Designing a minibinder against an M67 family metallopeptidase

The surface we are covering is an exposed helix and the loops beside it, on an M67 family metallopeptidase from Chloroflexota. The target sequence may be just one domain of that protein, and the binder is a helical chain of 87 residues.

Here is the target: MTNFYLNLGTYTEICSHAASQSSAEVCGLIGGCWKPFDRAAFGEQVISIPNIAAQPEVTFLMEPRAQVQAMTRFAKAGLDTIGIFHSHPKGMDRPSQTDIRECAYPDVIFLIVCPAIYAEWTAERPPTINGMVMTAWRIRNGEATAVTIKVSE

And here is the starting design: SKEIRRILKLLKSVSESEDGEKEFKELLDKGGDFNKRIKNLFKKLFPVFKKIKKFKSGKSSDDLSKDDLKYFMELLDYVEDQFDDDD

The predicted pose of the binder on its target:
């Protein structure tokens, strides 16, 4: 089982960004390091990317120039692109069928940010920040498998 | 560097084929000279460039629209510039 690690500052930044945009899905990328021996991924930097979807209230499409720039900046900083996040302002704490069908990156962790009132409570659930909580998923072969998020100071 | 320019030229070339992603990945694996992080970057860039190109099938207009081609080249130039100062 893979754990996805974020420091509290990074986690807070993503949740706060999502909370500030209640009418549209926000999205972006997380740069970091994969530690496969430890079955762990460590997010170190986040870059929010404009959502240019035709209906941004219910789907996302990362603006391609910003996406290329973010991935390149991660690589230049010695990081891999290890996470893709987007928000579900209407709820649903897991990837939609569209998210699963359109995932181009089976080795990148897919993170959902949604209002905590719509998310399933579990003992491993990361903190609620500005009313938002994050879940993480690995999407492969048409299937989304939960990944545990660990938030640390 | 010359290696990054070669990869970018190949990315443009193979992204125009139906099997472009497979050919691109095979070429990166054969390359052997690129460090792992650069290989991982280009593997992740390929779907973005493929998404930008919305070629009609058929006798494929080998021609992107002028706007699509310009956008493509600007992104390739950006990536190249990021690694030219990597001496």
């Amino acid at each position: 089982m893979t754990n996805f690690y974020l420091n509290l500052g990074t986690y807070t930044e993503i949740c706060s960004h999502a909370a500030s945009q209640s009418s549209a899905e926000v999205c972006g990328l997380i740069g970091g390091c994969w530690k496969p021996f430890d079955r762990a991924a460590f997010g170190e930097q986040v870059i929010s990317i404009p959502n240019i979807a035709a209906q941004p209230e219910v789907t996302f499409l990362m603006e391609p120039r910003a996406q290329v720039q973010a991935m390149t900046r991660f690589a230049k900083a010695g990081l891999d692109t290890i996470g893709i996040f987007h928000s579900h302002p209407k709820g649903m704490d897991r990837p939609s069928q569209t998210d699963i069908r359109e995932c181009a990156y089976p080795d990148v962790i897919f993170l959902i940010v949604c209002p905590a009132i719509y998310a399933e409570w579990t003992a491993e659930r990361p903190p609620t920040i500005n009313g938002m909580v994050m879940t993480a998923w690995r999407i492969r072969n048409g299937e989304a498998t939960a990944v545990t998020i660990k938030v640390s100071e | 560097s010359k290696e990054i320019r070669r990869i970018l030229k190949l990315l443009k070339s193979v992204s125009e084929s139906e099997d472009g992603e497979k050919e691109f990945k095979e070429l990166l694996d054969k390359g052997g000279d690129f460090n792992k992080r650069i290989k991982n970057l280009f593997k992740k860039l390929f779907p973005v460039f493929k998404k930008i190109k919305k070629f009609k099938s058929g006798k494929s207009s080998d021609d992107l629209s002028k706007d699509d081609l310009k956008y493509f080249m600007e992104l390739l130039d950006y990536v190249e510039d990021q690694f030219d100062d990597d001496d």

At the start, the binder's third and fourth helices lie against the target helix that runs through Pro64, Arg65, Val68, Met71, Thr72 and Lys76. The third also reaches the target loop containing Ala104 and Tyr105. All the structures and effects on binding that follow come from prediction, so take them as plausible estimates rather than measurements. A script chooses the mutations, and each mutant is made from, and compared with, the best design so far.

1. We begin with Lys51 to Val, in the binder's third helix, and computed binding goes down sharply. The lysine only grazes the target's Leu61, and with valine the binder cannot be placed reliably at all. So faint a contact does not explain the loss. Valine is short, branched and not well suited to helices, which may matter here.

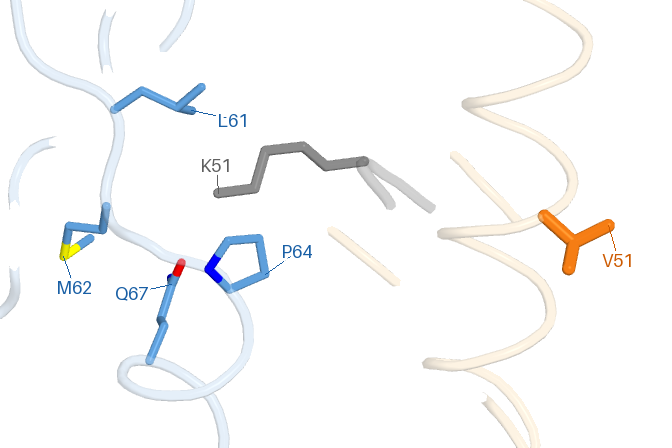
Lys51 to Val is laid onto the earlier design's pose near target Leu61, Met62, Pro64 and Gln67, with the old side chain gray, the new one orange and target residues blue. Here and below, any dashes link polar atoms that lie close in one sampled model; a bond that most other predictions lack is treated as absent in the text.

2. Next we change Lys44 to Phe and Pro47 to Gly in the third helix, and Tyr71 to Lys in the fourth. This is a much poorer predicted binder, with no dependable placement. Lys44 had rested against target Met71, Thr81, Tyr105 and Val108, and Pro47 against Ala104 and Tyr105. The binder's Tyr71 had hydrogen-bonded to target Glu63 and the backbone of Arg65. Three contact positions change at once, so we cannot blame any one.

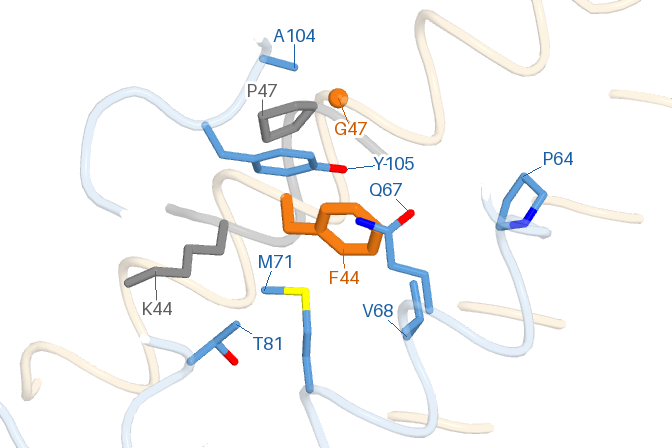
Lys44 to Phe and Pro47 to Gly are shown with target Met71, Thr81, Ala104 and Tyr105.

3. This mutant combines Glu18 to Leu, Asp62 to Lys, Asp67 to Glu and Leu75 to Ile. Computed binding falls a long way, and the position of the binder becomes uncertain. Of the four, only Leu75, in the fourth helix, had steady contacts, with target Arg65 and Val68. It is tempting to blame that one, but the other three, in loops and the fourth helix, could affect the binder's own shape.

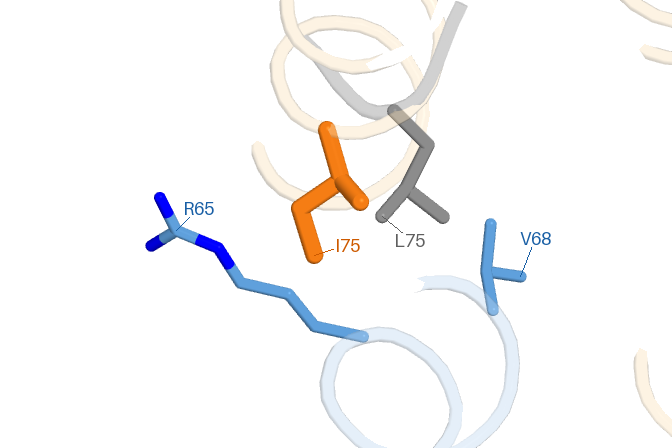
Leu75 to Ile is shown with target Arg65 and Val68.

4. Now take Ile38 to Glu, Lys44 to Asn, Pro47 to Ser and Tyr71 to Lys, which together make a poorer predicted binder. Position 38 has no steady target contact either way. Asn44 keeps only target Met71, while Ser47 holds the proline's contacts and adds a hydrogen bond to the backbone of target Ala104. Lys71 loses everything the tyrosine did. A positive charge near target Arg65 is a plausible liability, though the mutation is not isolated.

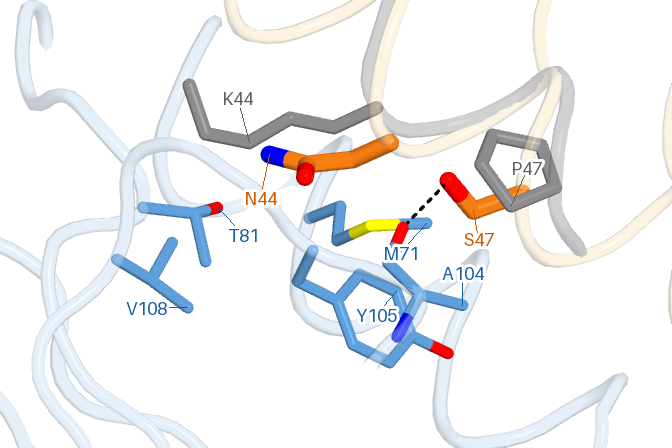
Lys44 to Asn and Pro47 to Ser are shown with target Met71, Thr81, Ala104, Tyr105 and Val108.

5. With Ser15 to Val, Pro47 to Ser, Lys51 to Glu and Lys54 to Arg, computed binding goes up. Val15, in the first helix, makes no steady target contact. Along the third helix, Ser47 again bonds to the backbone of target Ala104, Glu51 hydrogen-bonds to target Gln67 and Tyr105, and Arg54 forms a salt bridge with target Glu102. The binder's Phe55 also meets target Leu61, although Lys44 lets go of Tyr105. The new polar pairings probably help, but the credit belongs to the set, and all four mutations go into the best design so far.

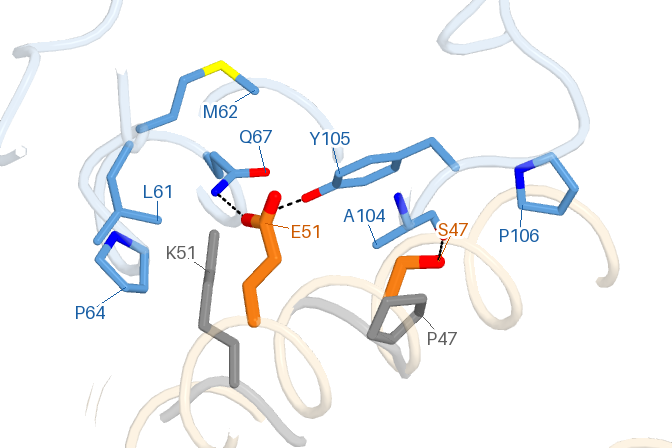
Lys51 to Glu and Pro47 to Ser are shown with target Leu61, Gln67, Ala104 and Tyr105.

6. Arg37 to Ser, Gln82 to Leu and Phe83 to Tyr give us a far poorer predicted binder, one that finds no trustworthy fit. Arg37, in the third helix, had hydrogen-bonded to the backbone of target Gly78 and paired with Asp80, a reach serine lacks. Gln82 and Phe83, in the fourth helix, had covered target Thr72 and Lys76. All three work at the same end of the site, which may be why changing them together costs so much.

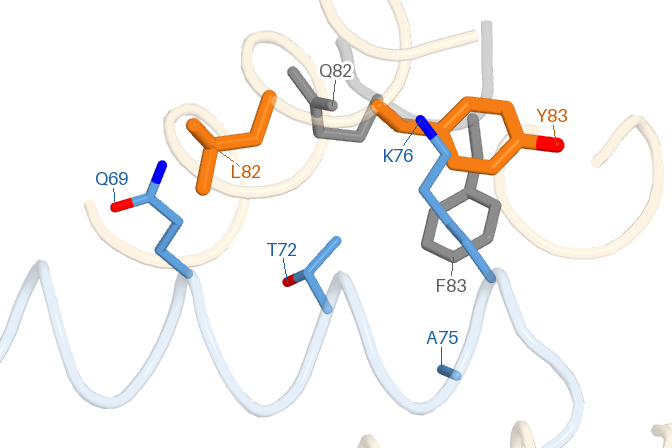
Gln82 to Leu and Phe83 to Tyr are shown with target Gln69, Thr72, Ala75 and Lys76.

7. A single mutation, Ile52 to Tyr in the binder's third helix, yields a better predicted binder. Both side chains lean on target Pro64, and the binder's Val48 actually loses touch with target Val68, so the contacts alone do not explain the gain. Aromatic rings often sit well against proline, and that may be happening here. Tyr52 joins the best design so far.

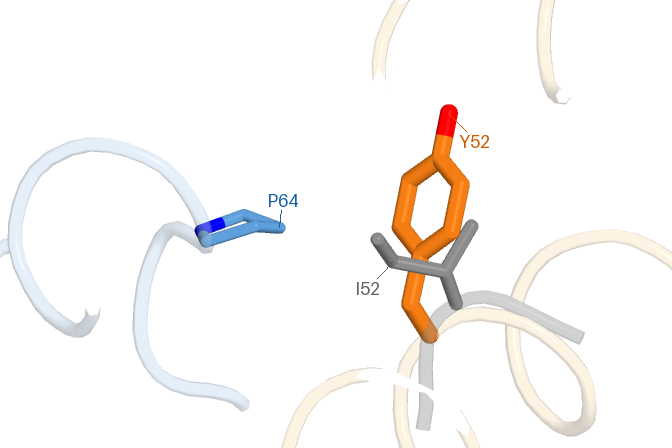
Ile52 to Tyr is shown with target Pro64.

8. Change Lys43 to Asn, also in the third helix, and computed binding drops steeply. The lysine just brushes target Asp107, while asparagine makes no steady contact. That is little to account for so large an effect. Perhaps the positive charge attracts the aspartate from a distance, or lysine supports the helix better.

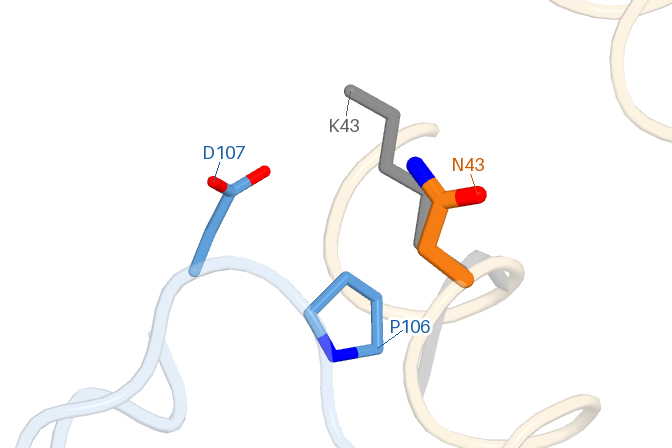
Lys43 to Asn is shown with target Pro106 and Asp107.

9. Here is Gln82 to Leu on its own, and the result is a much poorer predicted binder. Leucine keeps the contact with target Thr72 and the backbone hydrogen bond with Lys76, and even adds Gln69. Meanwhile the binder's Tyr78 trades target Thr72 for Arg65. These surroundings are polar, so I infer that they suit an amide better than a hydrocarbon. This mutation could also have contributed to the drop in mutant 6.

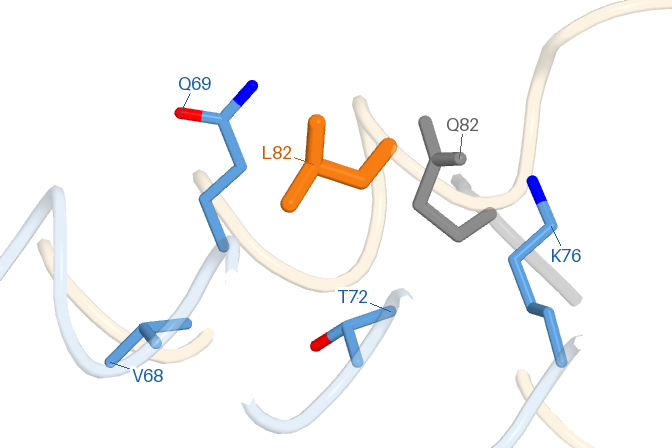
Gln82 to Leu is shown with target Val68, Gln69, Thr72 and Lys76.

10. We return to the third helix for Arg37 to Gln, Ser47 to Leu and Arg54 to Thr, and computed binding goes down. Gln37 still touches target Gly78 and Leu79 but gives up the backbone hydrogen bond. Leu47 stays against target Tyr105 but has no hydroxyl to offer Ala104, and Thr54 does not reach target Glu102. The binder's Glu51 also loses its hold on Tyr105. The missing polar links probably outweigh some new packing by the binder's Leu41 and Lys44.

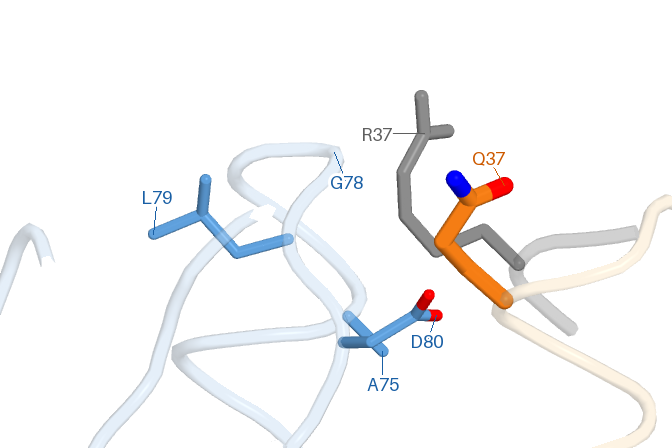
Arg37 to Gln is shown with target Ala75, Gly78, Leu79 and Asp80.

11. Phe55 to Ser, in the same helix, makes a poorer predicted binder. Serine still touches target Leu61, and the binder's Tyr71 even regains its hydrogen bond to the backbone of target Arg65. The likely difference is the quality of the contact, since a broad nonpolar ring can cover a leucine as a small hydroxyl side chain cannot.

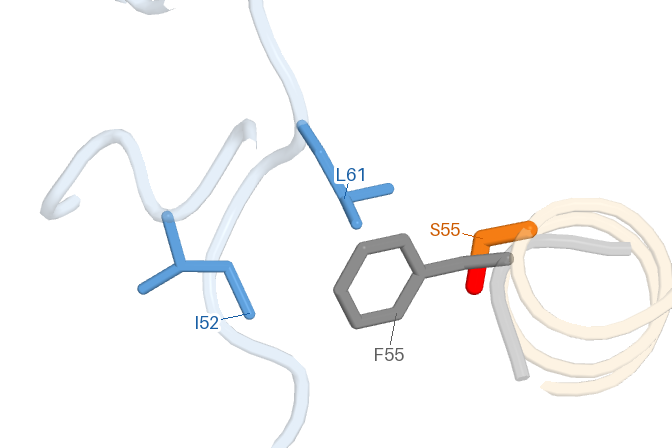
Phe55 to Ser is shown with target Ile52 and Leu61.

12. When we put together Ser47 to Lys, Glu51 to Gln and Val79 to Ala, computed binding goes down by a wide margin, and the complex is no longer modelled with confidence. Ser47 and Glu51 had hydrogen-bonded to target Ala104 and Tyr105 respectively, while Val79, in the fourth helix, only skimmed target Val68 and Thr72. A longer side chain at 47 and a lost charge at 51 could both upset the fit to that loop, but we cannot separate the three effects.

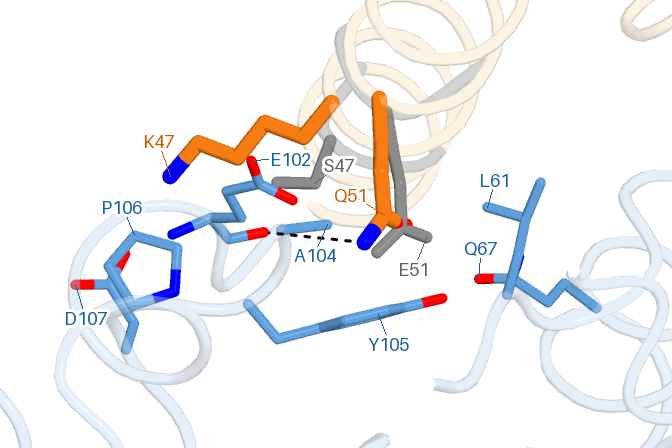
Glu51 to Gln and Ser47 to Lys are shown with target Leu61, Gln67, Ala104 and Tyr105.

13. Lys44 to Asn, Leu45 to Ile and Leu75 to Ile produce a better predicted binder. Asn44 keeps target Met71 and drops Val108. The isoleucines keep the leucines' partners, target Val68 for position 45 and Pro64, Arg65 and Val68 for position 75. Elsewhere, the binder's Val48 recovers target Val68, Glu51 exchanges Leu61 for Ala104, and Tyr71 bonds to the Arg65 backbone, which suggests a subtle reseating. All three mutations enter the best design so far. Notice that Ile75 and Asn44 appeared in mutants 3 and 4, so a poorer combination need not condemn each of its members.

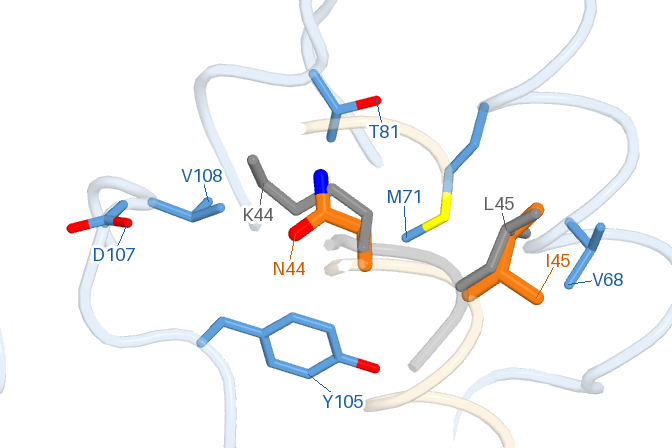
Lys44 to Asn and Leu45 to Ile are shown with target Val68, Met71, Tyr105 and Val108.

14. Moving to the binder's second helix, we try Phe24 to Ile and get a far poorer predicted binder. Neither residue has a steady target contact. Yet the binder's Glu51 loses both its hydrogen bond and its packing with target Tyr105, even as Arg37 gains a salt bridge to target Asp80. The effect is presumably indirect, with the phenylalanine helping to hold the binding helices in place.

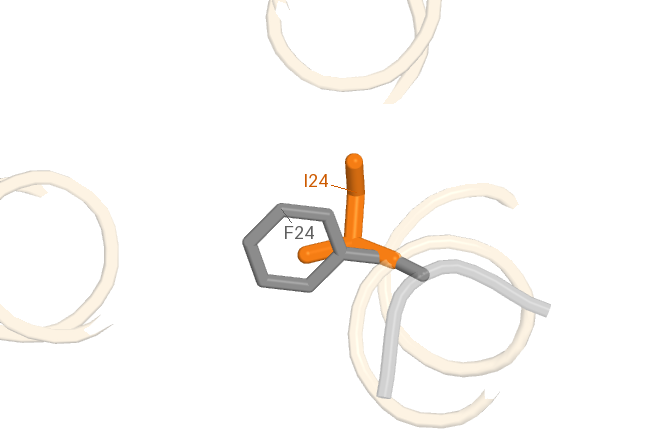
Phe24 to Ile is shown, with no target residue near enough to draw.

15. With Leu41 to Lys, Ser47 to Tyr and Ile75 to Asp, computed binding is far lower and no clear binding arrangement emerges. Leu41 had lain against target Met71 and Ala75, and Ile75 against target Pro64, Arg65 and Val68. Both largely nonpolar patches now face a charge, while a bulky ring replaces the serine beside target Ala104. Any of these could be responsible.

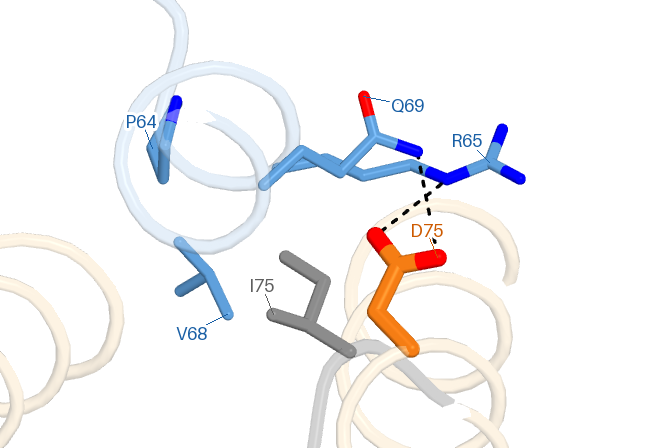
Ile75 to Asp is shown with target Pro64, Arg65, Val68 and Gln69.

16. Leu41 to Trp, Val48 to Leu and Phe83 to Leu make a much poorer predicted binder, again without a reliable placement. Val48, in the third helix, had nestled among target Pro64, Gln67, Val68, Met71 and Tyr105, so a larger residue may not fit. Tryptophan could likewise crowd target Met71 and Ala75, and leucine offers less surface to target Thr72 and Lys76. Every replacement is hydrophobic, which suggests that size and shape matter too.

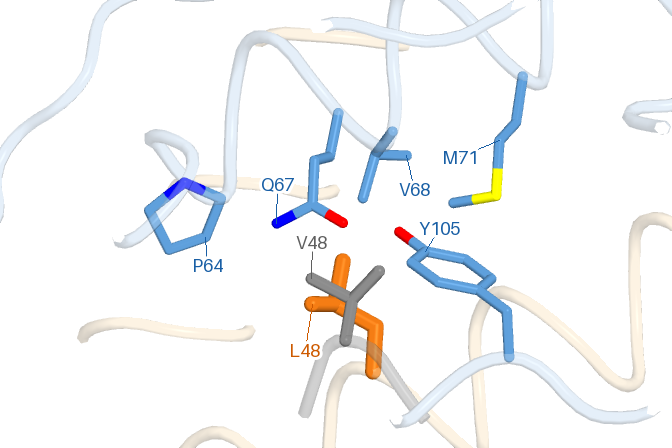
Val48 to Leu is shown with target Pro64, Gln67, Val68, Met71 and Tyr105.

The best design overall is therefore mutant 13, a far better predicted binder than the start, with a confidently modelled interface. It carries Val15, Asn44, Ile45, Ser47, Glu51, Tyr52, Arg54 and Ile75.

Its sequence is: SKEIRRILKLLKSVVESEDGEKEFKELLDKGGDFNKRIKNLFKNIFSVFKEYKRFKSGKSSDDLSKDDLKYFMEILDYVEDQFDDDD

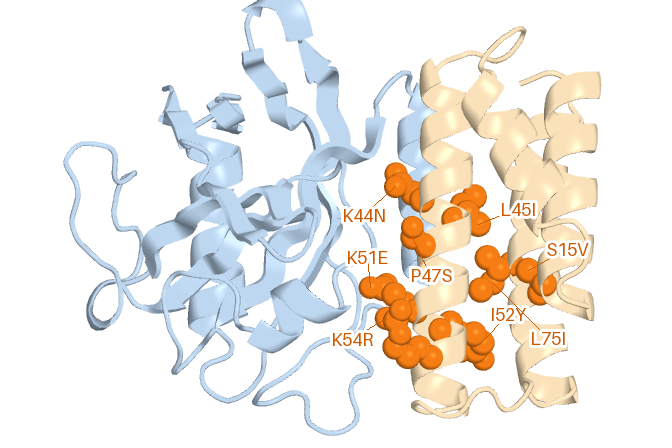
The whole final complex has the target in pale blue and the binder in pale orange, with side chains that differ from the start as orange spheres.

So what does this target want? In the center, the predictions favor closely fitting nonpolar side chains, with the binder's Leu41, Ile45, Val48 and Ile75 lying along target Pro64, Val68, Met71 and Ala75. At one end they favor aromatic rings, Tyr52 on target Pro64 and Phe55 on target Leu61, each supported by a single mutation.

Around that center, the predictions favor well-placed polar groups. The binder's small Ser47 and acidic Glu51 hydrogen-bond to target Ala104 and Tyr105, and its Arg37 reaches the backbone of target Gly78. Its Tyr71 bonds to target Glu63 and Arg65, and its Glu74 pairs with that same arginine. Its Gln82 bonds to target Lys76, with Tyr78 and Phe83 covering target Thr72 alongside. Much of this rests on grouped mutations or on contacts alone, and the binder's Arg54, though retained, is not among the final contacts.

Finally, the predictions argue against valine at binder position 51, serine at 55 and leucine at 82, and more tentatively against charge or extra bulk in the nonpolar center. They also favor keeping the binder's Phe24 and Lys43, where mutation costs a great deal of computed binding despite little or no contact with the target.